The target was an ester cyclase from Streptosporangiaceae, possibly a single domain of the full protein.

Its sequence: MDGRAEAQHRSMPTMTQRLLRLWERPLDGDAEAAFREVYADPVRVNGALLPVSGLVERARALHTAYEGRVTELVDEIETPGRLVVGFRMRARHTGPLQTPLGTVPPTGREVVIRVTDILTVEDGMITDIWMVADELGLLLQLDAVRAAEGVR

The site comprised a loop from Thr99 to Pro105, a helix bearing Glu135, Leu136 and Leu139, and a strand from Val145 to Glu149. The starting design, a 72-residue minibinder, laid its second strand along the target's strand and loop, with its own helix alongside.

The starting sequence: MKVKIDVEYEGLVLEFKMYEDSDDLAALLDKVISGVYYLLPGLEGQPFTLILRRLDGDDDDDDEVEVEVEEQ

Co-folded model of the target and the binder:
């Protein structure tokens, strides 16, 4: 195998590697410009249009709620115009966490969140995101939800 | 207004230990129902009960609101 070809191949980041770096790195400078290098503005997320500023705010929320975030890639499937990424996010819950049912104060707990993204890629840009994260599992790990038997 | 939310479905209660903050009960209910469907999508179209408990300085047990969400 040609050593130059391997070196060039290893030096070119995949879309998945670009996304992992973009979401894990600190939000400094012009974060919206960095996100626009990867995402269409607006991008469709789970059926609704979201401006890139909305994605940046979601990234900011992750940096606020968690410390030591590490993304562990489980699988990656790429076809023309489509990228599917399965991963686990590991982190420590050290700041306020915004959820659809309210704010969870910092717990100090370590969590693992499984996520699957289905991404539509057009002309090198992500235009559609269908994603599922194990958010109820997250709340269980944080002791932010419990099940009890009701009395009617 | 700072509220804690419980969801009761088929005799099981999910008690959420987090809060929403709102000055508008109708807007709060719309947001909470949407959040329930986001977290528990199998409840969409099903009857269930929301229990909203006020946490921010009022009398605690007297500030509980029970809302029946109807089957669609």
């Amino acid at each position: 195998m040609d050593g130059r070809a391997e070196a060039q191949h290893r030096s070119m980041p995949t879309m998945t590697q670009r996304l992992l770096r973009l979401w894990e790195r600190p939000l400094d400078g012009d974060a919206e410009a960095a996100f626009r290098e990867v995402y269409a503005d607006p991008v469709r997320v789970n059926g609704a249009l979201l401006p890139v500023s909305g994605l940046v705010e979601r990234a900011r929320a992750l940096h606020t709620a968690y410390e030591g975030r590490v993304t562990e890639l489980v699988d990656e499937i790429e076809t023309p115009g489509r990228l599917v990424v399965g991963f686990r996010m590991r982190a420590r819950h050290t700041g306020p966490l915004q959820t659809p049912l309210g704010t969870v104060p910092p717990t100090g707990r370590e969590v693992v969140i499984r996520v699957t993204d289905i991404l539509t890629v057009e002309d090198g840009m992500i235009t559609d995101i269908w994603m599922v994260a194990d958010e109820l599992g997250l709340l269980l790990q944080l002791d932010a939800v419990r099940a009890a038997e009701g009395v009617r | 207004m700072k509220v804690k939310i419980d969801v009761e479905y088929e005799g099981l209660v999910l008690e959420f230990k987090m809060y929403e903050d709102s000055d508008d009960l109708a807007a709060l209910l719309d947001k909470v129902i949407s959040g329930v469907y986001y977290l528990l999508p199998g409840l969409e179209g099903q009857p269930f009960t929301l229990i909203l408990r006020r946490l921010d300085g009022d009398d605690d047990d007297d500030d509980e609101v029970e809302v029946e969400v109807e089957e669609q």

All structures and binding effects here were computed, and none was measured. Each variant was built on and compared with the best design so far, the parent sequence. Mutations always refer to binder residues.

## Variant 1: Leu14Val, Glu15Gly

Leu14 rested against the target's Ala147, while Glu15 held Arg146 through a backbone hydrogen bond and a salt bridge. With Leu14Val and Glu15Gly, the design was predicted to bind much worse and could not be placed reliably. Glycine removed the charge and tends to destabilize strands, though the shorter valine may also have mattered.

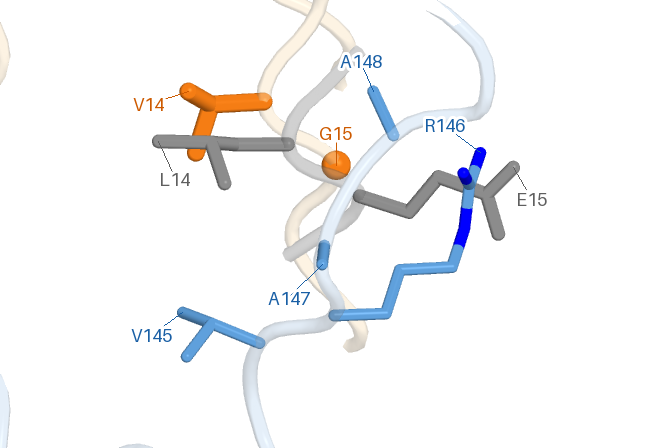
Leu14Val and Glu15Gly beside target residues Val145 to Ala148, with old side chains gray, new ones orange and the target blue. The close-ups each come from a single predicted structure, whose polar contacts are dashed; the discussion ignores those that don't recur across predictions.

## Variant 2: Tyr19Lys, Val32Pro, Leu39Arg

Tyr19 paired its backbone with the target's Thr103, Val32 grazed Leu101, and Leu39 packed against it. Combining Tyr19Lys, Val32Pro and Leu39Arg gave a much weaker expected binder, with no dependable pose. A proline in the helix and a charge against leucine were both plausible causes.

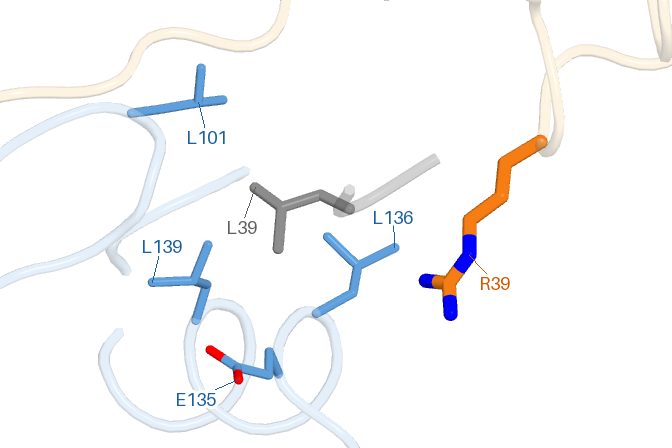
Leu39Arg, overlaid on the parent's pose, near target Leu101, Glu135, Leu136 and Leu139.

## Variant 3: Gly11Tyr, Glu15Ala, Glu20Asn

Gly11 made a backbone hydrogen bond to the target's Gly150, Glu15 paired with Arg146, and Glu20 touched Leu101 and hydrogen-bonded to Gly102. Gly11Tyr, Glu15Ala and Glu20Asn together were predicted to bind much worse. The placement became uncertain, perhaps because alanine could not keep the salt bridge or tyrosine strained the binder's loop.

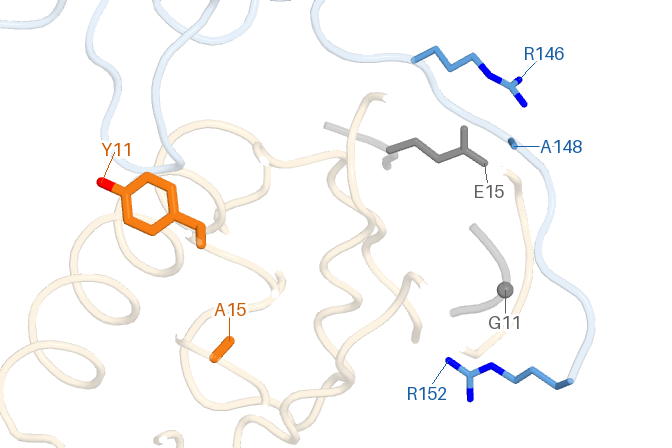
Gly11Tyr and Glu15Ala, overlaid on the parent's pose, near target Arg146, Ala148 and Arg152.

## Variant 4: Glu15Leu, Phe16Val, Glu20Lys

Glu15Leu and Glu20Lys replaced those same two glutamates, and Phe16Val replaced a ring nestled among the target's Leu101, Leu139 and Val145. This variant was expected to be a weaker binder, and no convincing pose emerged. Lost charge pairing or a poorly filled hydrophobic patch could have been responsible.

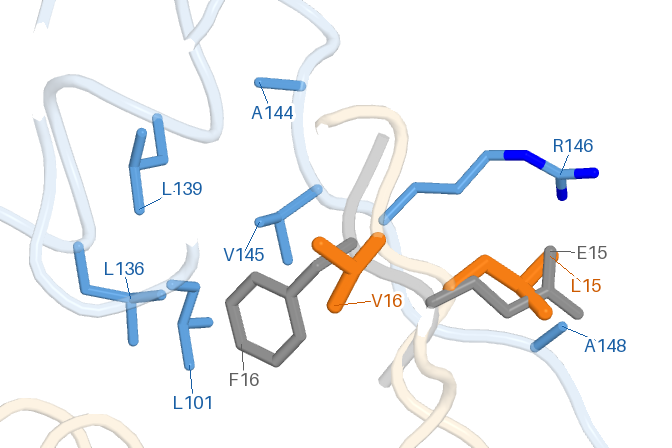
Glu15Leu and Phe16Val with target Leu101, Leu139, Val145 and Arg146.

## Variant 5: Glu20Gln

Glu20Gln changed only the residue lying against the target's Leu101 and bonded to the Gly102 backbone. The design was predicted to bind much better, and it became the parent sequence.

Gln20 hydrogen-bonded to the Leu101 backbone instead. Elsewhere, Phe16 reached the target's Leu136, while Lys17 lost its salt bridge to Asp143, its packing on Ala144 and its unfavorable closeness to Arg146. Unlike glutamate, glutamine is neutral and can donate hydrogen bonds, which probably suited a loop presenting backbone carbonyls.

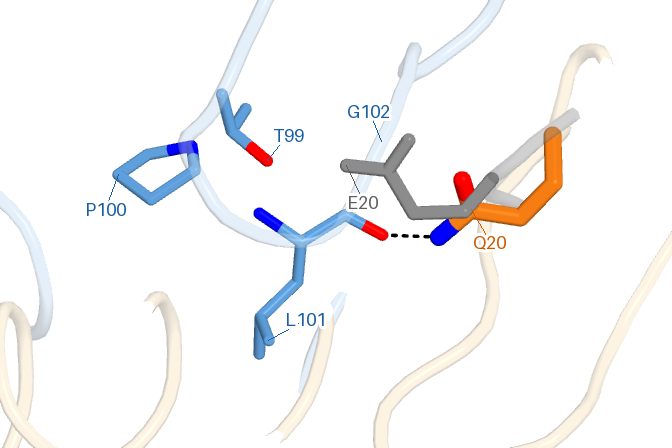
Glu20Gln beside target residues Thr99 to Gly102.

## Variant 6: Leu40Ile

Leu40, in a binder loop, only brushed the target's Leu136. Leu40Ile was predicted to bind worse. Isoleucine made equally little contact, and Tyr19 gained packing on Thr103, so the contacts did not explain the loss.

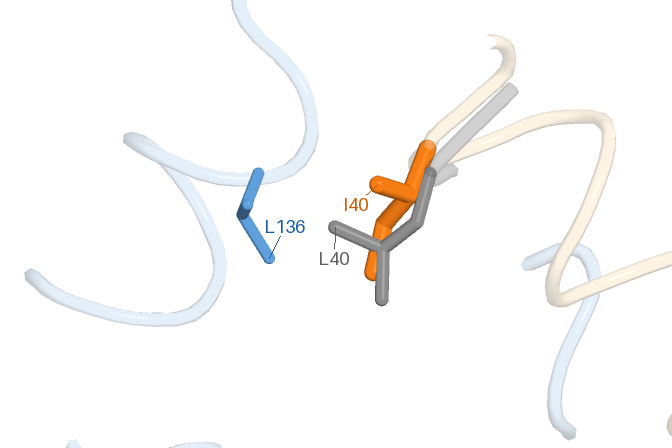
Leu40Ile near target Leu136.

## Variant 7: Gly35Ala

Gly35Ala added a methyl group where the binder's helix skimmed the target's Pro100 and Leu101. The result was expected to be a much weaker binder. Alanine did pack against both residues, but more contact need not mean a better fit: the methyl may have crowded a close approach that glycine allowed.

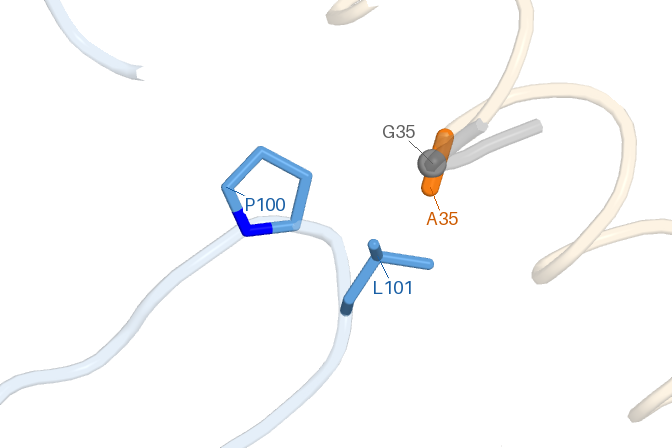
Gly35Ala facing target Pro100 and Leu101.

## Variant 8: Val32Leu, Tyr38Leu

Val32 scarcely reached the target's Leu101, whereas Tyr38 lay against Pro100 and Glu135 and hydrogen-bonded to the latter. With Val32Leu and Tyr38Leu, the variant was predicted to bind better, and both were carried forward.

The longer Leu32 packed on Leu101, while Leu38 kept only Pro100. Added hydrophobic contact may have outweighed the lost hydrogen bond, but neither mutation was tested alone.

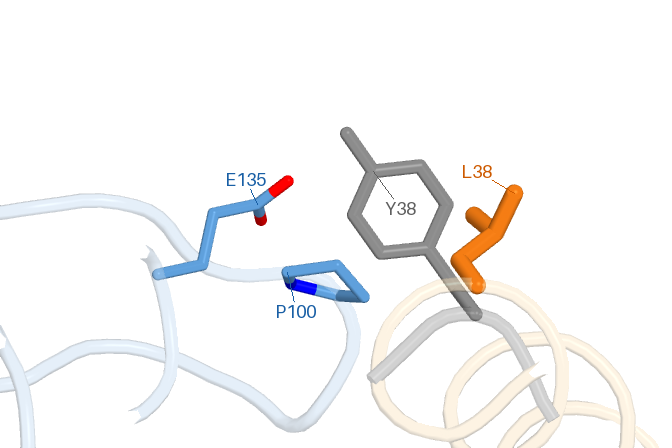
Tyr38Leu with target Pro100 and Glu135.

## Variant 9: Ile5Tyr, Phe16Leu, Tyr19Met

Ile5 lightly touched the target's Leu101, Phe16 filled the hydrophobic patch, and Tyr19 paired with Thr103 and now leaned on Pro105. Ile5Tyr, Phe16Leu and Tyr19Met yielded a much weaker expected binder without a reliable pose. Giving up two aromatic rings may have cost packing, or Tyr5 may have disturbed the fold.

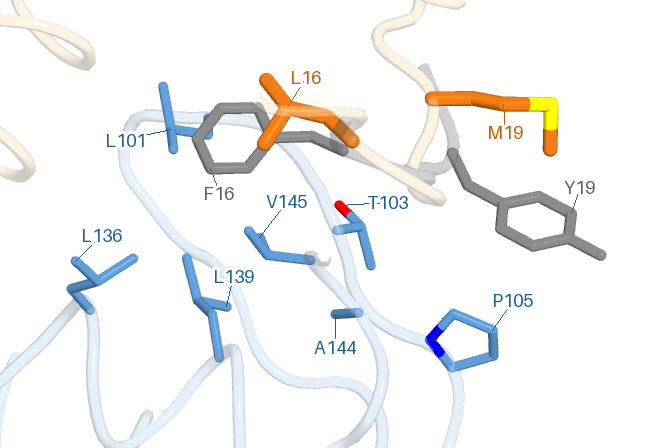
Phe16Leu and Tyr19Met with target Leu101, Thr103, Pro105, Leu139 and Val145.

## Variant 10: Met18Phe, Ser22Ala, Leu38Tyr

Met18 sat among the target's Leu101, Gly102, Val104 and Leu139, Ser22 had no lasting contact, and Leu38 touched Pro100. The design carrying Met18Phe, Ser22Ala and Leu38Tyr was predicted to bind much worse.

Yet Phe18 added Thr103 and Ala144, Tyr38 regained Glu135, and Ala22 stayed clear. Along the strand, Lys17 recovered its salt bridge, but Glu15, Phe16 and Tyr19 each lost a packing contact. The rigid ring at 18 may have shifted the strand, though it was not tested separately.

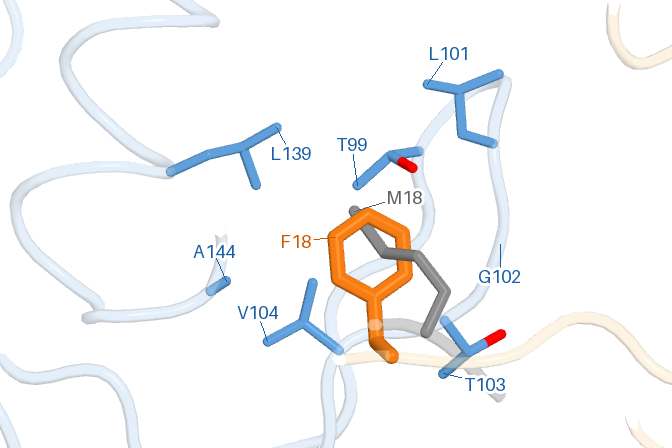
Met18Phe among target residues Leu101 to Val104, Leu139 and Ala144.

## Variant 11: Met18Leu, Tyr19Ala

Met18Leu and Tyr19Ala altered the pair that covered the target's loop from Leu101 to Pro105, with Met18 also reaching Leu139. A much weaker binder was expected. Leu18 missed Val104 and Leu139, and Ala19 kept its backbone bond but lost Pro105, suggesting that backbone pairing needed the support of side-chain packing.

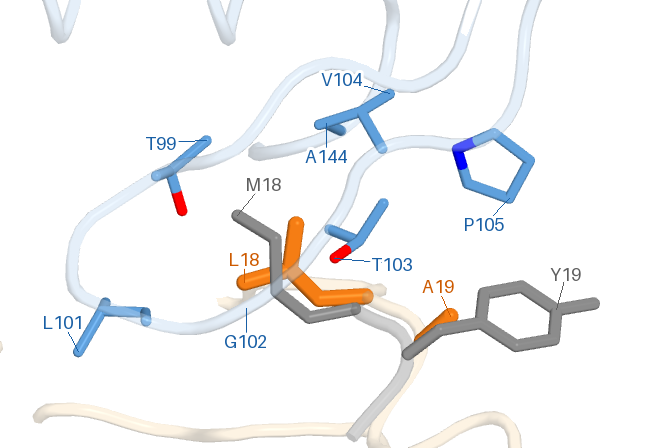
Met18Leu and Tyr19Ala along target residues Leu101 to Pro105.

## Variant 12: Lys4Arg

Lys4, on the binder's first strand, had no consistent contact with the target. Lys4Arg was predicted to bind much worse. Arginine also stayed clear, but Leu14 lost the target's Val145 and Gln20 lost its bond to Leu101. The effect seemed indirect, and its cause was unclear.

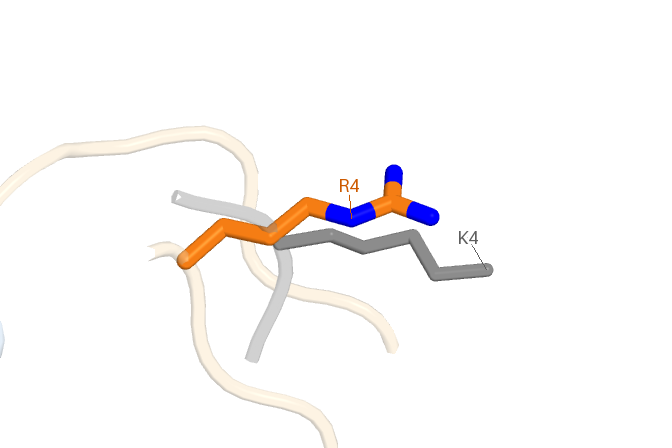
Lys4Arg, with no target residue near enough to draw.

## Variant 13: Glu15Asn

Glu15 engaged the target's Arg146 through backbone pairing, packing and a salt bridge. On its own, Glu15Asn made the design a much weaker expected binder. Only the backbone bond survived. This pointed to a need for glutamate's charge and reach, consistent with the earlier variants that replaced it.

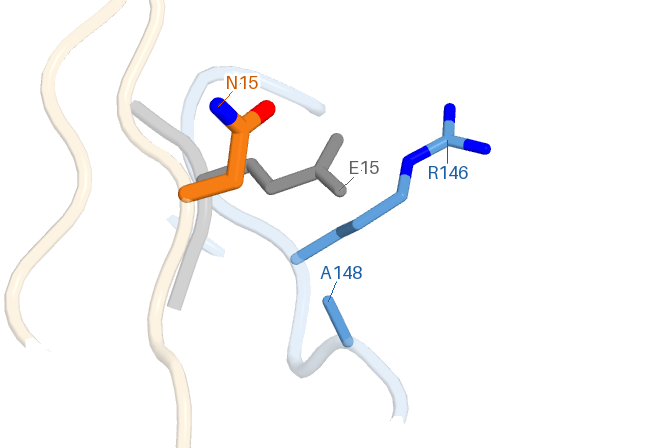
Glu15Asn beside target Arg146 and Ala148.

## Variant 14: Leu39Asp

In this parent sequence, Leu39 packed against the target's Leu101, Glu135 and Leu139. Leu39Asp was predicted to bind much worse, with no trustworthy placement. A carboxylate between leucines and beside another acid was probably costly to bury.

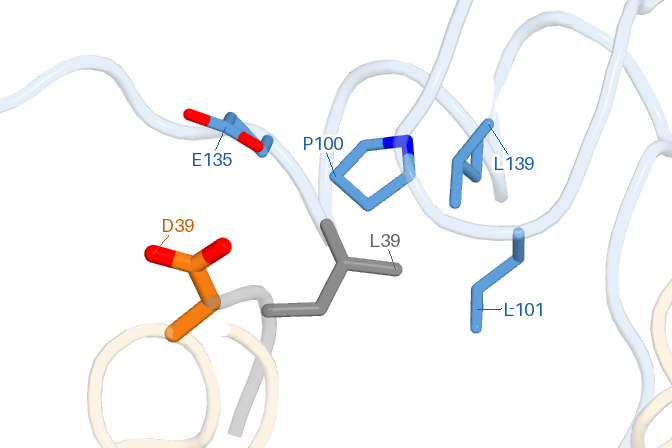
Leu39Asp facing target Pro100, Leu101, Glu135 and Leu139.

## Variant 15: Ile5Ser, Leu14Val, Phe16Tyr

Ile5 grazed the target's Leu101, Leu14 covered Val145 and Ala147, and Phe16 occupied the hydrophobic patch. With Ile5Ser, Leu14Val and Phe16Tyr, the variant was expected to be a much weaker binder and had no clear pose. Two side chains shrank and the third gained a hydroxyl, so any of them could have eroded nonpolar packing.

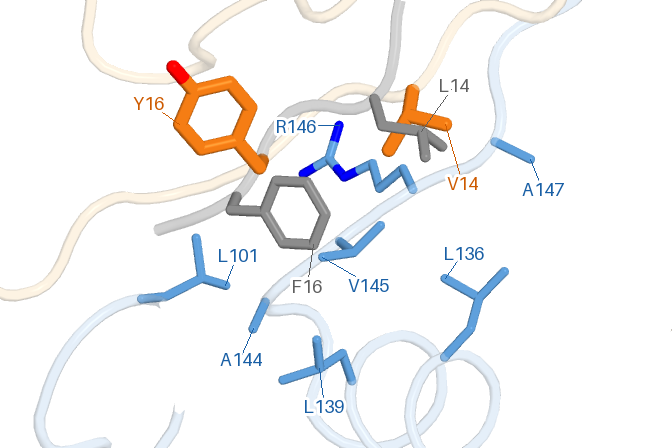
Leu14Val and Phe16Tyr with target Leu101, Leu136, Leu139, Val145 and Ala147.

## Variant 16: Ile5Ser, Leu12Phe, Tyr19Pro

Ile5 and Leu12 lay at the fringe, near the target's Leu101 and near Ala148 and Gly150 respectively, while Tyr19 held Thr103 and Pro105. Ile5Ser, Leu12Phe and Tyr19Pro were together predicted to bind much worse, leaving the pose unresolved. Proline lacks a backbone NH and may have broken the pairing, although the other mutations could have contributed.

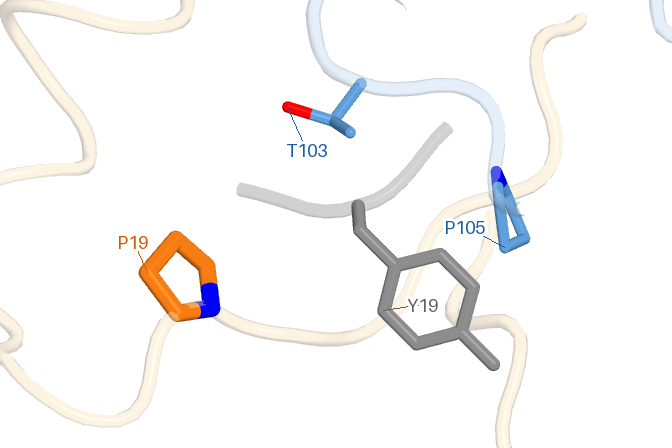
Tyr19Pro, overlaid on the parent's pose, beside target Thr103 and Pro105.

## Variant 17: Lys17Glu, Leu38Tyr, Leu39Phe

Lys17 made a backbone bond to the target's Ala144, Leu38 touched Pro100, and Leu39 met Leu101, Glu135 and Leu139. Lys17Glu, Leu38Tyr and Leu39Phe produced a stronger expected binder, which became the parent sequence.

Glu17 kept the backbone bond and Tyr38 recovered its hydrogen bond to Glu135. Phe39 retained leucine's partners and added Thr99, Pro100 and Leu136, while Ile5 settled against Leu101. The larger ring plausibly bridged the target's loop and helix more fully, but the gain belonged to the three mutations jointly.

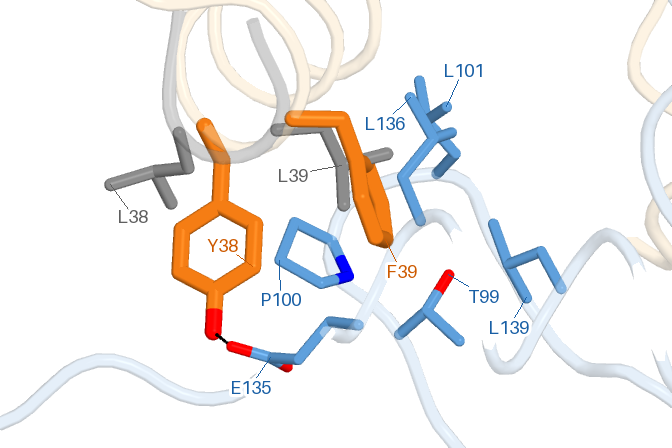
Leu38Tyr and Leu39Phe against target residues Thr99 to Leu101, Glu135, Leu136 and Leu139.

## Variant 18: Leu14Asp

Leu14Asp put an acid in place of the side chain covering the target's Val145 and Ala147. It was predicted to bind much worse and could not be positioned with confidence. Aspartate probably suited neither this nonpolar surface nor the binder's strand.

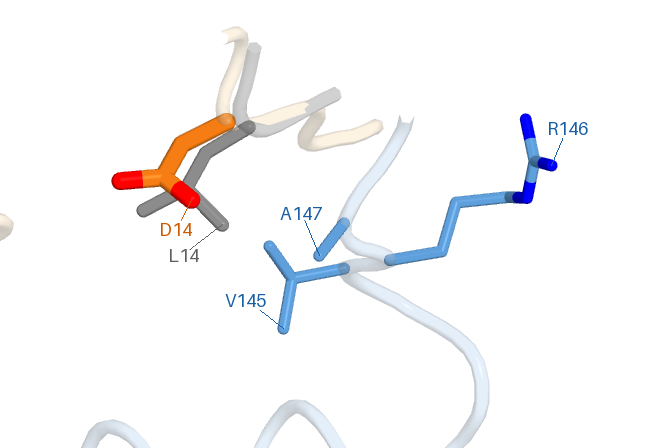
Leu14Asp, overlaid on the parent's pose, near target residues Val145 to Ala147.

## Variant 19: Tyr38Gln

Tyr38 packed on the target's Pro100 and Glu135 and hydrogen-bonded to the glutamate. Tyr38Gln was expected to be a weaker binder. Glutamine kept only Pro100, as leucine had in an earlier parent sequence. Tyrosine thus seemed helpful in this setting, though not indispensable.

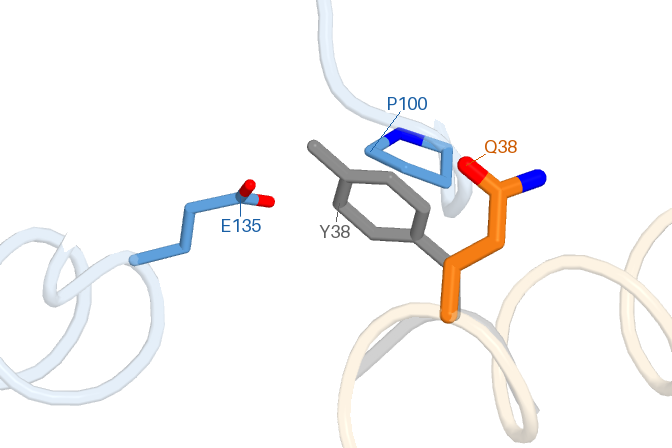
Tyr38Gln with target Pro100 and Glu135.

## What the target wanted

The best design was variant 17, which had a confidently modelled interface and was predicted to bind much better than the start. It carried Lys17Glu, Glu20Gln, Val32Leu and Leu39Phe, with Tyr38 restored.

Its sequence: MKVKIDVEYEGLVLEFEMYQDSDDLAALLDKLISGVYYFLPGLEGQPFTLILRRLDGDDDDDDEVEVEVEEQ

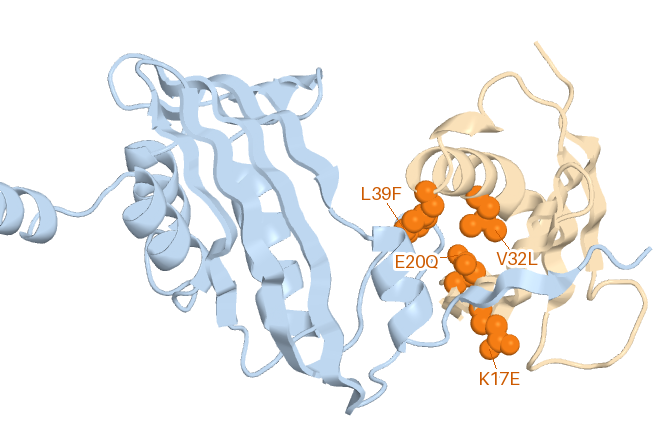
The final complex, with the target pale blue, the binder pale orange and side chains differing from the start as orange spheres.

The predictions favored a binder strand whose residues 13, 15, 17 and 19 paired with the backbone of the target's Ala148, Arg146, Ala144 and Thr103. Between them, Leu14, Phe16 and Met18 covered the hydrophobic surface from Ala147 across Leu139 to Leu101, and Tyr19 rested on Pro105, although only position 14 among these was tested alone. The clearest polar preferences were glutamate at 15 for Arg146 and neutral glutamine at 20 for the loop backbone.

On the binder's helix, the predictions favored leucine at 32 against Leu101, glycine at 35, tyrosine at 38 toward Glu135, and a large hydrophobic residue at 39. They disfavored aspartate at 14 or 39, loss of the charge at 15, and even a methyl at 35, while both proline-containing variants fared poorly. Conservative mutations at 4 and 40 also lowered predicted binding, so lying outside the main interface did not make a position safe to change.